The target is an ester cyclase from Halobacteria, with the sequence: MWENGNVDAIDTLFTEDSILHDPTEDVRGREAFKTYNERYLAAFPDLQYDIEDMIAEGDKVVFRARMRGTHEGEFMSFEPTGQRFDAEGIIIARIEDGMIAERWASYDALGMMRQLGILPDAP

The starting antibody Fv has a heavy chain (HC) and a light chain (LC), each numbered sequentially: VH: QVQLVQSGAEVKKPGASVKVSCKAFGYTFTKYFIHWVRQAPGQGLEWVGWINPRFGVTNYAQKFQGRVTMTRDTSISTAYMELSRLRSDDTAVYYCARRLNKSAGLAIWGQGTMVTVSS VL: DIQMTQSPSSVSASVGDRVTIACRASESINNNLNWYQQRPGKAPQLLIYAASTLASGVPSRFSGSGSGTDFTLTINSLQPEDFATYYCQQGRVQPFTFGGGTKLEIK

Co-folded model of the target and the binder:
Amino acid sequence: MWENGNVDAIDTLFTEDSILHDPTEDVRGREAFKTYNERYLAAFPDLQYDIEDMIAEGDKVVFRARMRGTHEGEFMSFEPTGQRFDAEGIIIARIEDGMIAERWASYDALGMMRQLGILPDAP
Amino acid sequence: QVQLVQSGAEVKKPGASVKVSCKAFGYTFTKYFIHWVRQAPGQGLEWVGWINPRFGVTNYAQKFQGRVTMTRDTSISTAYMELSRLRSDDTAVYYCARRLNKSAGLAIWGQGTMVTVSS
Amino acid sequence: DIQMTQSPSSVSASVGDRVTIACRASESINNNLNWYQQRPGKAPQLLIYAASTLASGVPSRFSGSGSGTDFTLTINSLQPEDFATYYCQQGRVQPFTFGGGTKLEIK
């Protein structure tokens, strides 16, 4: 979905009022999520989002995911570095009527920024 | 007006080091990377690396890894490129450059610094 | 490293001609392709970025096209000031490599 720059799948996978809880911000609603996703795809057009493990229980699905991309566009006010990142994260999705109604994500944002050359390595 | 002004020409012997400066004017120095590009006489352009002046983070083309050091002094809006263990094939014009904006190519170029390495 | 191959290495043309210069990347660079003009004794000047976007102040006779691995710079109605060497550069993955250049000579 995010990997191909194809945002029209968001209308079929997410409820209109869906909430994304990201380490840096909450994104409320399907339309705000499209804008959020477009920012990431502009910076990382080759973004890959690979599911490594999946566990389902009740109305929740948990993914261990690996994100990879090349810094090809502006990100967090920094020019593209031409460096790649490889970050792991955990995503919990709450399913409602076969669609994602709420999603929690936790990933190593600081490590990602260091891999991209935006921040220096640890002091 | 946005500009980059480089230090003057250098003549060096093989085995020496050279340090070229690039002073920025007309913009907030820490907001844009400084790229370094060289051009040997009669030849094409070769990317050397960049420095992020805000944090001092650098990235070098592998060909120069171990011989090039890029630094900056934010108090005087100046970037530096030092190349050590000079060889005759390091003879080139060395340019510093900055992107037009965060999504564009290199639009703001210094005037170039000729470095001549001769025995 | 991504290798950038330009063709032709030189071209002779007359004022008013249409000139086309090709640039090929050794792997996909999406649209991350810059074109530069360099006049003798001068620093390079950015003409085009993102494969087809003209930099500010660049005459509309310059245009760029392509994506993936194959790119073209076109100069319509060649002018005397267009005598220069032209370089492509990929901006996707460091090191940000340049093509070997195309020297445009005006007859």
């Amino acid at each position: 979905m995010w990997e191909n720059g194809n945002v029209d799948a968001i209308d079929t996978l997410f409820t209109e009022d869906s909430i994304l809880h990201d380490p840096t911000e909450d994104v409320r609603g399907r339309e705000a999520f499209k804008t959020y996703n477009e920012r990431y795809l502009a910076a990382f057009p080759d973004l890959q989002y690979d599911i490594e493990d999946m566990i389902a229980e009740g109305d929740k699905v948990v993914f261990r995911a690996r994100m990879r991309g090349t810094h090809e566009g502006e990100f967090m006010s920094f020019e593209p570095t031409g460096q790649r990142f490889d970050a792991e994260g955990i995503i919990i999705a709450r399913i409602e009527d076969g669609m994602i109604a709420e999603r929690w994500a936790s990933y190593d944002a600081l490590g990602m920024m260091r891999q991209l050359g935006i921040l220096p390595d640890a002091p | 007006q946005v500009q980059l002004v480089q230090s003057g020409a250098e003549v060096k012997k093989p085995g020496a080091s050279v340090k070229v400066s690039c002073k920025a004017f007309g913009y907030t120095f820490t907001k844009y990377f400084i790229h370094w590009v060289r051009q040997a006489p009669g030849q094409g352009l070769e990317w050397v690396g960049w420095i992020n002046p805000r944090f001092g983070v650098t990235n070098y083309a592998q060909k120069f890894q171990g011989r090039v050091t890029m630094t900056r002094d934010t108090s005087i809006s100046t970037a530096y490129m030092e190349l050590s263990r000079l060889r005759s094939d390091d003879t080139a014009v060395y340019y510093c450059a900055r992107r037009l904006n965060k999504s564009a190519g290199l639009a703001i170029w210094g005037q170039g610094t000729m470095v001549t390495v001769s025995s | 490293d991504i290798q950038m191959t330009q063709s032709p290495s030189s071209v002779s043309a007359s004022v008013g001609d249409r000139v086309t210069i090709a640039c090929r990347a050794s792997e996909s660079i999406n649209n991350n392709l810059n074109w530069y003009q360099q006049r003798p004794g001068k620093a390079p000047q950015l003409l085009i970025y993102a494969a087809s976007t003209l930099a500010s102040g660049v005459p509309s006779r310059f245009s760029g096209s392509g994506s993936g691995t194959d790119f073209t710079l076109t100069i319509n109605s060649l002018q005397p000031e267009d005598f220069a060497t032209y370089y492509c550069q990929q901006g996707r993955v460091q090191p940000f490599t340049f093509g070997g250049g195309t020297k445009l000579e005006i007859k």

All structures and binding changes described here come from computational prediction, not from experiment.

## Mutant 1: HC R99Y

The mutation HC R99Y, in CDR-H3, is predicted to diminish binding sharply. In the starting design, the arginine lies against target E79 and P80, forming a salt bridge with the former and a hydrogen bond to the backbone of the latter. The mutant cannot be placed reliably on the target, plausibly because tyrosine offers no charge to pair with the glutamate. The starting design remains the current lead.

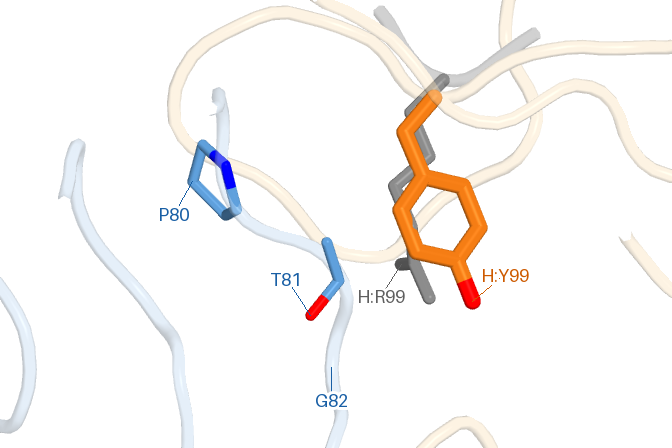
HC R99Y near target P80, T81 and G82, with the old binder laid onto the new pose, the old side chain in gray, the new one in orange and target residues in blue. Each close-up shows one of several predicted models, with close polar atoms joined by dashes; some don't hold up in repeat predictions, and the text doesn't count them.

## Mutant 2: LC Q94Y

With LC Q94Y, in CDR-L3, the modelled interface deteriorates severely. The glutamine shares a backbone-to-backbone hydrogen bond with target G82, whereas the mutant has no dependable bound arrangement. Tyrosine could in principle make the same bond, so its bulky ring is the likely obstacle. The mutation is dropped.

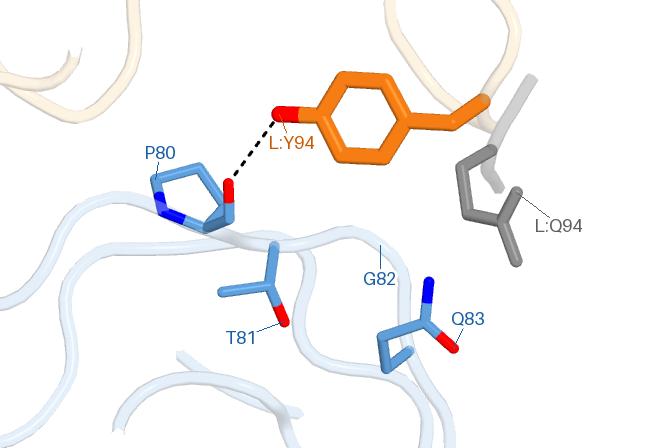
LC Q94Y beside target P80, T81, G82 and Q83.

## Mutant 3: LC N30L

Predicted binding is essentially unchanged by LC N30L, in CDR-L1. The asparagine's hydrogen bond to target E72 gives way to leucine packing against target P45. The new nonpolar contact appears to offset the lost polar one, and the current lead stays as it is.

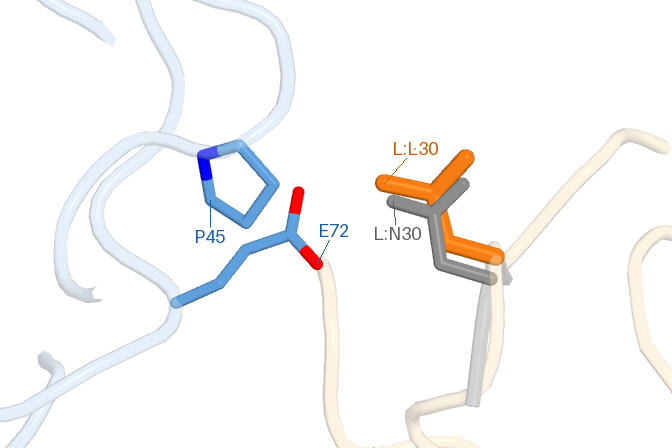
LC N30L with target P45 and E72.

## Mutant 4: LC N30R

At the same position, LC N30R is predicted to boost binding, and this mutant becomes the current lead. Arginine replaces the hydrogen bond to target E72 with a salt bridge and also rests against target P45. Its long, positively charged side chain probably suits this acidic patch by supplying packing and charge pairing together. The gain comes despite a lost hydrogen bond between HC W50 and the backbone of target T81.

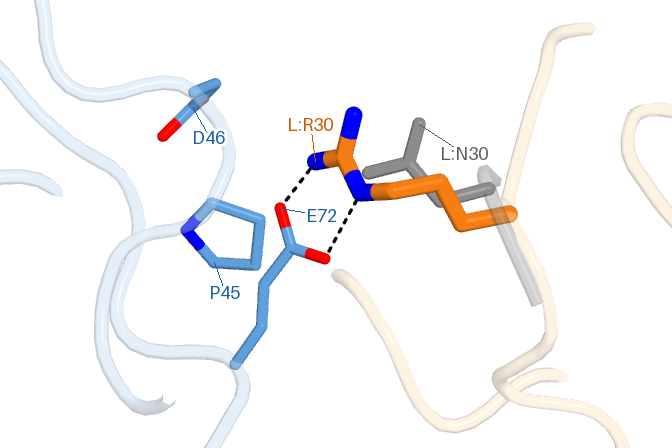
LC N30R with target P45, D46 and E72.

## Mutant 5: HC N59H

HC N59H, in CDR-H2, performs on a par with the current lead in silico. The asparagine only grazes target Q83, while histidine packs against it and forms a hydrogen bond. Elsewhere, HC W50 regains its bond to the target T81 backbone, but LC N32 loses its bond to target E72. These changes may cancel out, and the mutation is not kept.

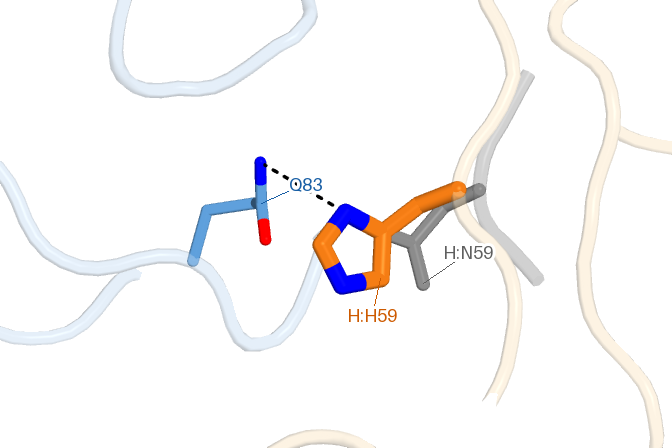
HC N59H next to target Q83.

## Mutant 6: LC F96A

Predicted binding is reduced by LC F96A, in CDR-L3. The phenylalanine sits against target G82, whereas alanine makes no lasting contact with the target. LC Q94 picks up packing and a hydrogen bond at target T81, but HC H35 loses its hydrogen bond to target E79. The ring seems to fill space that its neighbours cannot make up for, and it is retained.

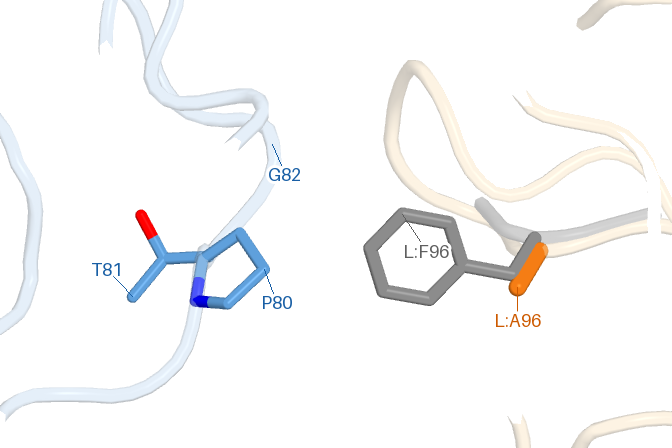
LC F96A alongside target P80, T81 and G82.

## Mutant 7: LC F96R

The LC F96R mutant underperforms in silico by a wide margin and is set aside. In place of the ring's contact with target G82, there is no credible complex to inspect. One reasonable inference is that this packing position cannot accommodate a charged group, which is costly to remove from water.

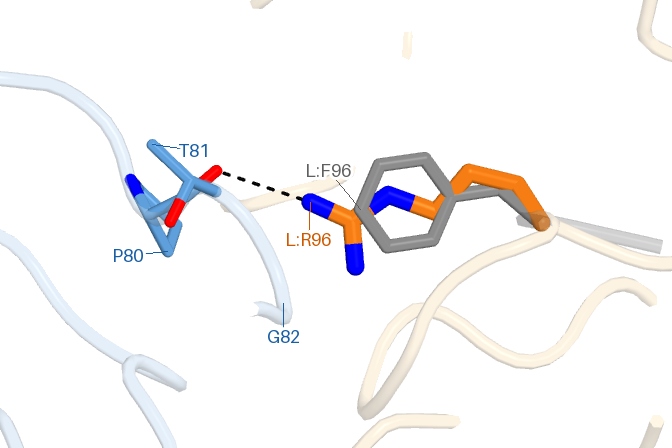
LC F96R alongside target P80, T81 and G82.

## Mutant 8: HC A107G

The modelled interface improves with HC A107G, in CDR-H3, which joins LC N30R in the current lead. Neither alanine nor glycine touches the target consistently, so direct contacts do not explain the result. HC W50 does recover its hydrogen bond to the backbone of target T81. Glycine may let the loop settle differently, although this is conjecture.

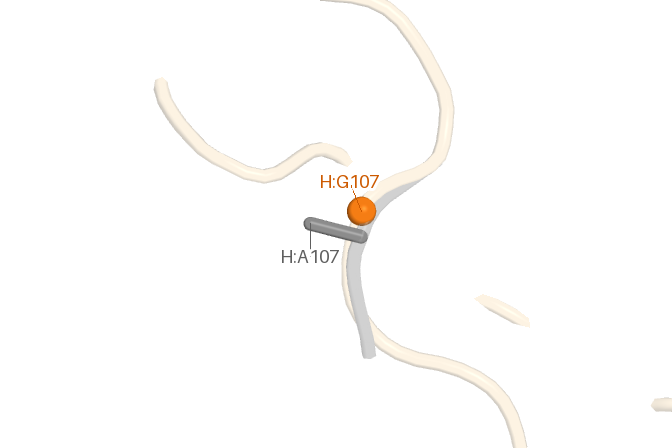
HC A107G, with no target residue near enough to be drawn.

## Mutant 9: HC F33N

HC F33N, in CDR-H1, is predicted to diminish binding greatly. The phenylalanine packs against target E79 and T81, while its backbone forms a hydrogen bond to that glutamate. With asparagine, the placement of the antibody becomes uncertain, suggesting that a small polar group cannot replace the ring's broad surface. The current lead keeps phenylalanine.

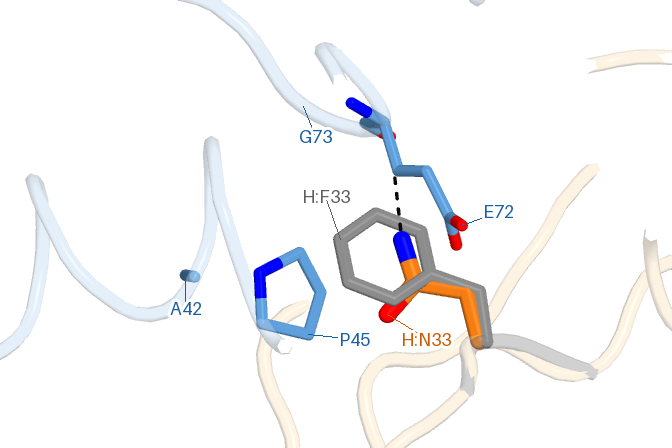
HC F33N, with the old binder laid onto the new pose and target A42, P45, E72 and G73 drawn.

## Mutant 10: HC R99K

The CDR-H3 mutation HC R99K underperforms the current lead in silico and is not adopted. Lysine still lies against target E79, but lacks arginine's salt bridge and its contacts with target P80. HC W50 and LC Q94 lose their hydrogen bonds to the target backbone, and LC F96 loses its packing with target T81, although HC V57 gains contact with target L119. Positive charge alone appears insufficient without the reach and hydrogen-bonding geometry of the guanidinium group.

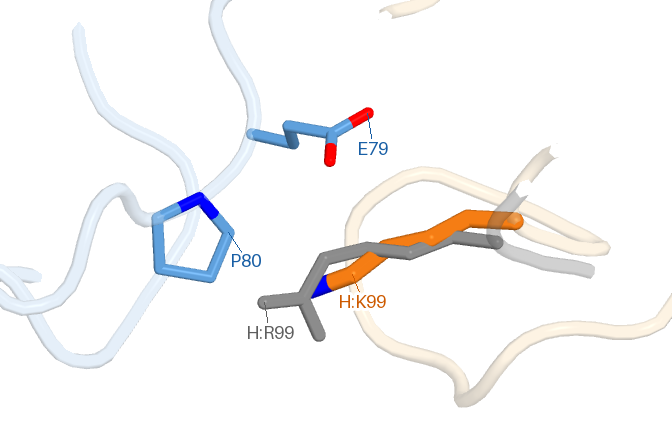
HC R99K with target E79 and P80.

## Mutant 11: LC F96Y

With LC F96Y, in CDR-L3, predicted binding is reduced. Phenylalanine contacts both target T81 and G82 in the current lead. Tyrosine adds hydrogen bonds to the backbone of each, but keeps only the packing against the glycine. The new bonds may not repay the cost of burying a hydroxyl and losing nonpolar contact, and phenylalanine stays.

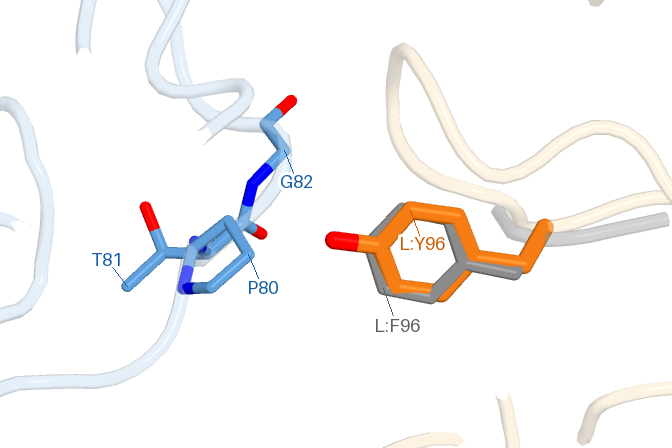
LC F96Y near target P80, T81 and G82.

## Mutant 12: LC Q94V

LC Q94V, in CDR-L3, outperforms the current lead in silico and is carried forward. Valine preserves glutamine's backbone hydrogen bond with target G82 and adds packing against that residue. HC N52 also gains a hydrogen bond to the backbone of target G117. A compact, branched side chain probably fits here more snugly than flexible glutamine or bulky tyrosine.

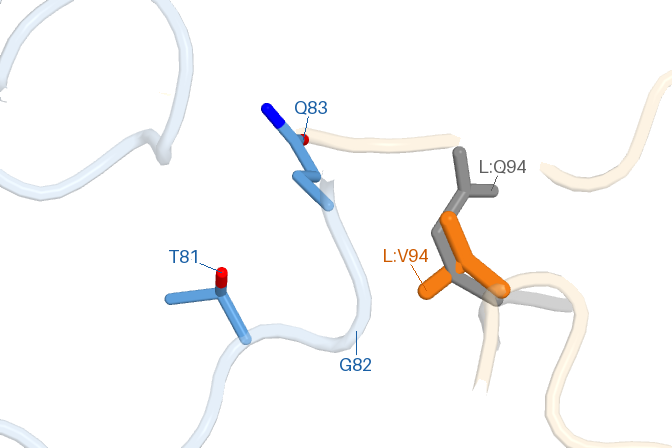
LC Q94V beside target T81, G82 and Q83.

## Mutant 13: HC F55I

The modelled interface deteriorates drastically with HC F55I, in CDR-H2. Phenylalanine covers a hydrophobic patch formed by target F78, L119 and P120, whereas the mutant yields no trustworthy binding mode. Because isoleucine is also hydrophobic, the patch seems to need the size or flat shape of the ring. The mutation is discarded.

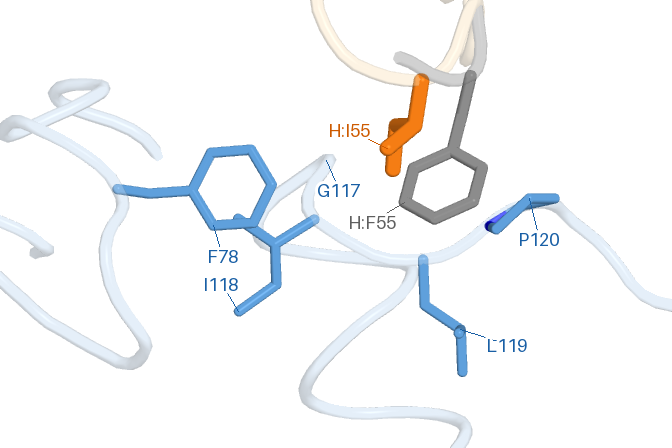
HC F55I with target F78, G117, I118, L119 and P120.

## Mutant 14: HC R54K

HC R54K, also in CDR-H2, leaves predicted binding about the same. Arginine and lysine both lean against target F78, a contact that either long side chain can apparently supply. The current lead retains arginine.

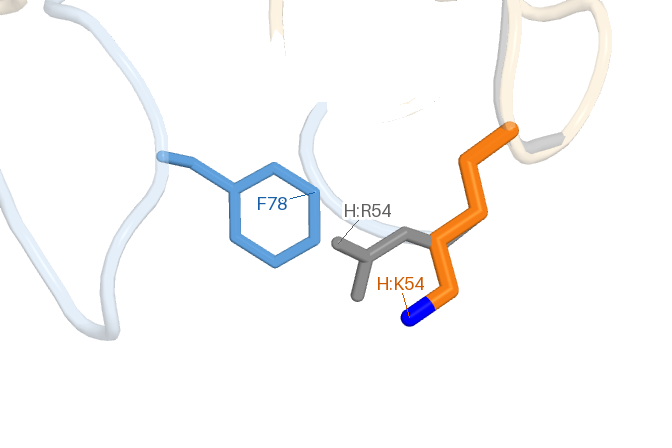
HC R54K next to target F78.

## Mutant 15: HC R99G

Predicted binding is greatly reduced by HC R99G, in CDR-H3. Glycine scarcely reaches target E79, and arginine's salt bridge and contacts with target P80 disappear. The antibody shifts, and HC K102 loses its contacts with target E74, S77 and E79. The arginine thus appears to position the surrounding loop as well, and it is kept.

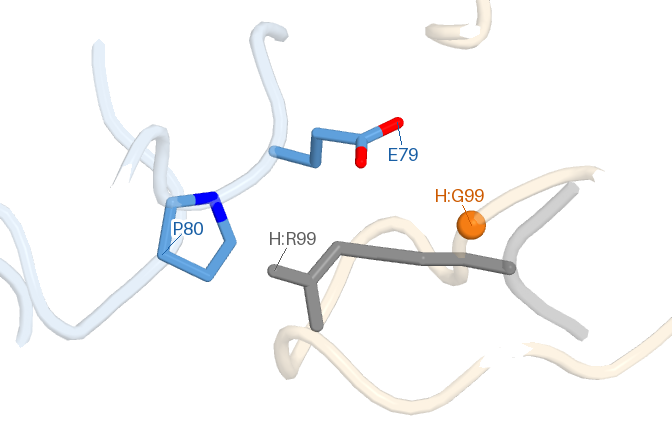
HC R99G with target E79 and P80.

## Preferences of the target

The best design of the series combines LC N30R, HC A107G and LC Q94V. It far outperforms the starting design in silico, although its interface is predicted with only moderate confidence.

Its sequence is: VH: QVQLVQSGAEVKKPGASVKVSCKAFGYTFTKYFIHWVRQAPGQGLEWVGWINPRFGVTNYAQKFQGRVTMTRDTSISTAYMELSRLRSDDTAVYYCARRLNKSAGLGIWGQGTMVTVSS VL: DIQMTQSPSSVSASVGDRVTIACRASESIRNNLNWYQQRPGKAPQLLIYAASTLASGVPSRFSGSGSGTDFTLTINSLQPEDFATYYCQQGRVVPFTFGGGTKLEIK

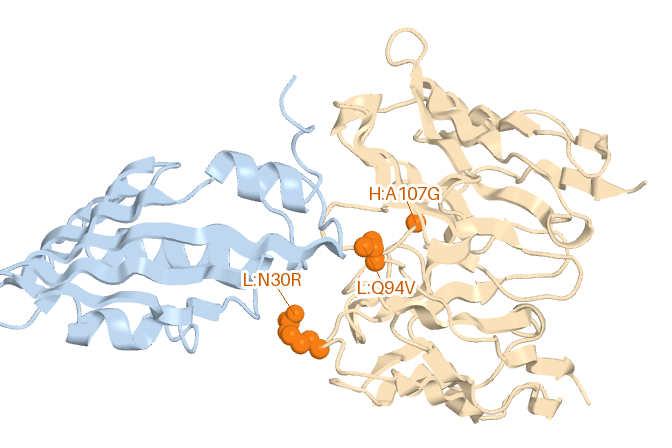
The whole final complex, with the target in pale blue, the binder in pale orange and side chains that differ from the start as orange spheres.

The predictions favor a binder centred on the target stretch from E79 to G82. Target E79 is best served by arginine at HC 99, supported by the ring of HC F33 and by HC H35 and K102. Target T81 and G82 are met by HC W50, phenylalanine at LC 96 and a compact valine at LC 94.

On one flank, the hydrophobic patch of target F78, L119 and P120 favors an aromatic ring at HC 55. On the other, acidic target D46 and E72 pair with LC R92, and arginine at LC 30 adds a further salt bridge to the glutamate. Away from direct contact, glycine is preferred to alanine at HC 107, while lysine at HC 54 and histidine at HC 59 are tolerated at the interface without benefit.

The predictions argue against replacing HC R99, even with lysine, removing the rings at HC 33, HC 55 or LC 96, placing a bulky ring at LC 94, or introducing a charge or hydroxyl at LC 96. They favor preserving close packing over trading it for extra hydrogen bonds.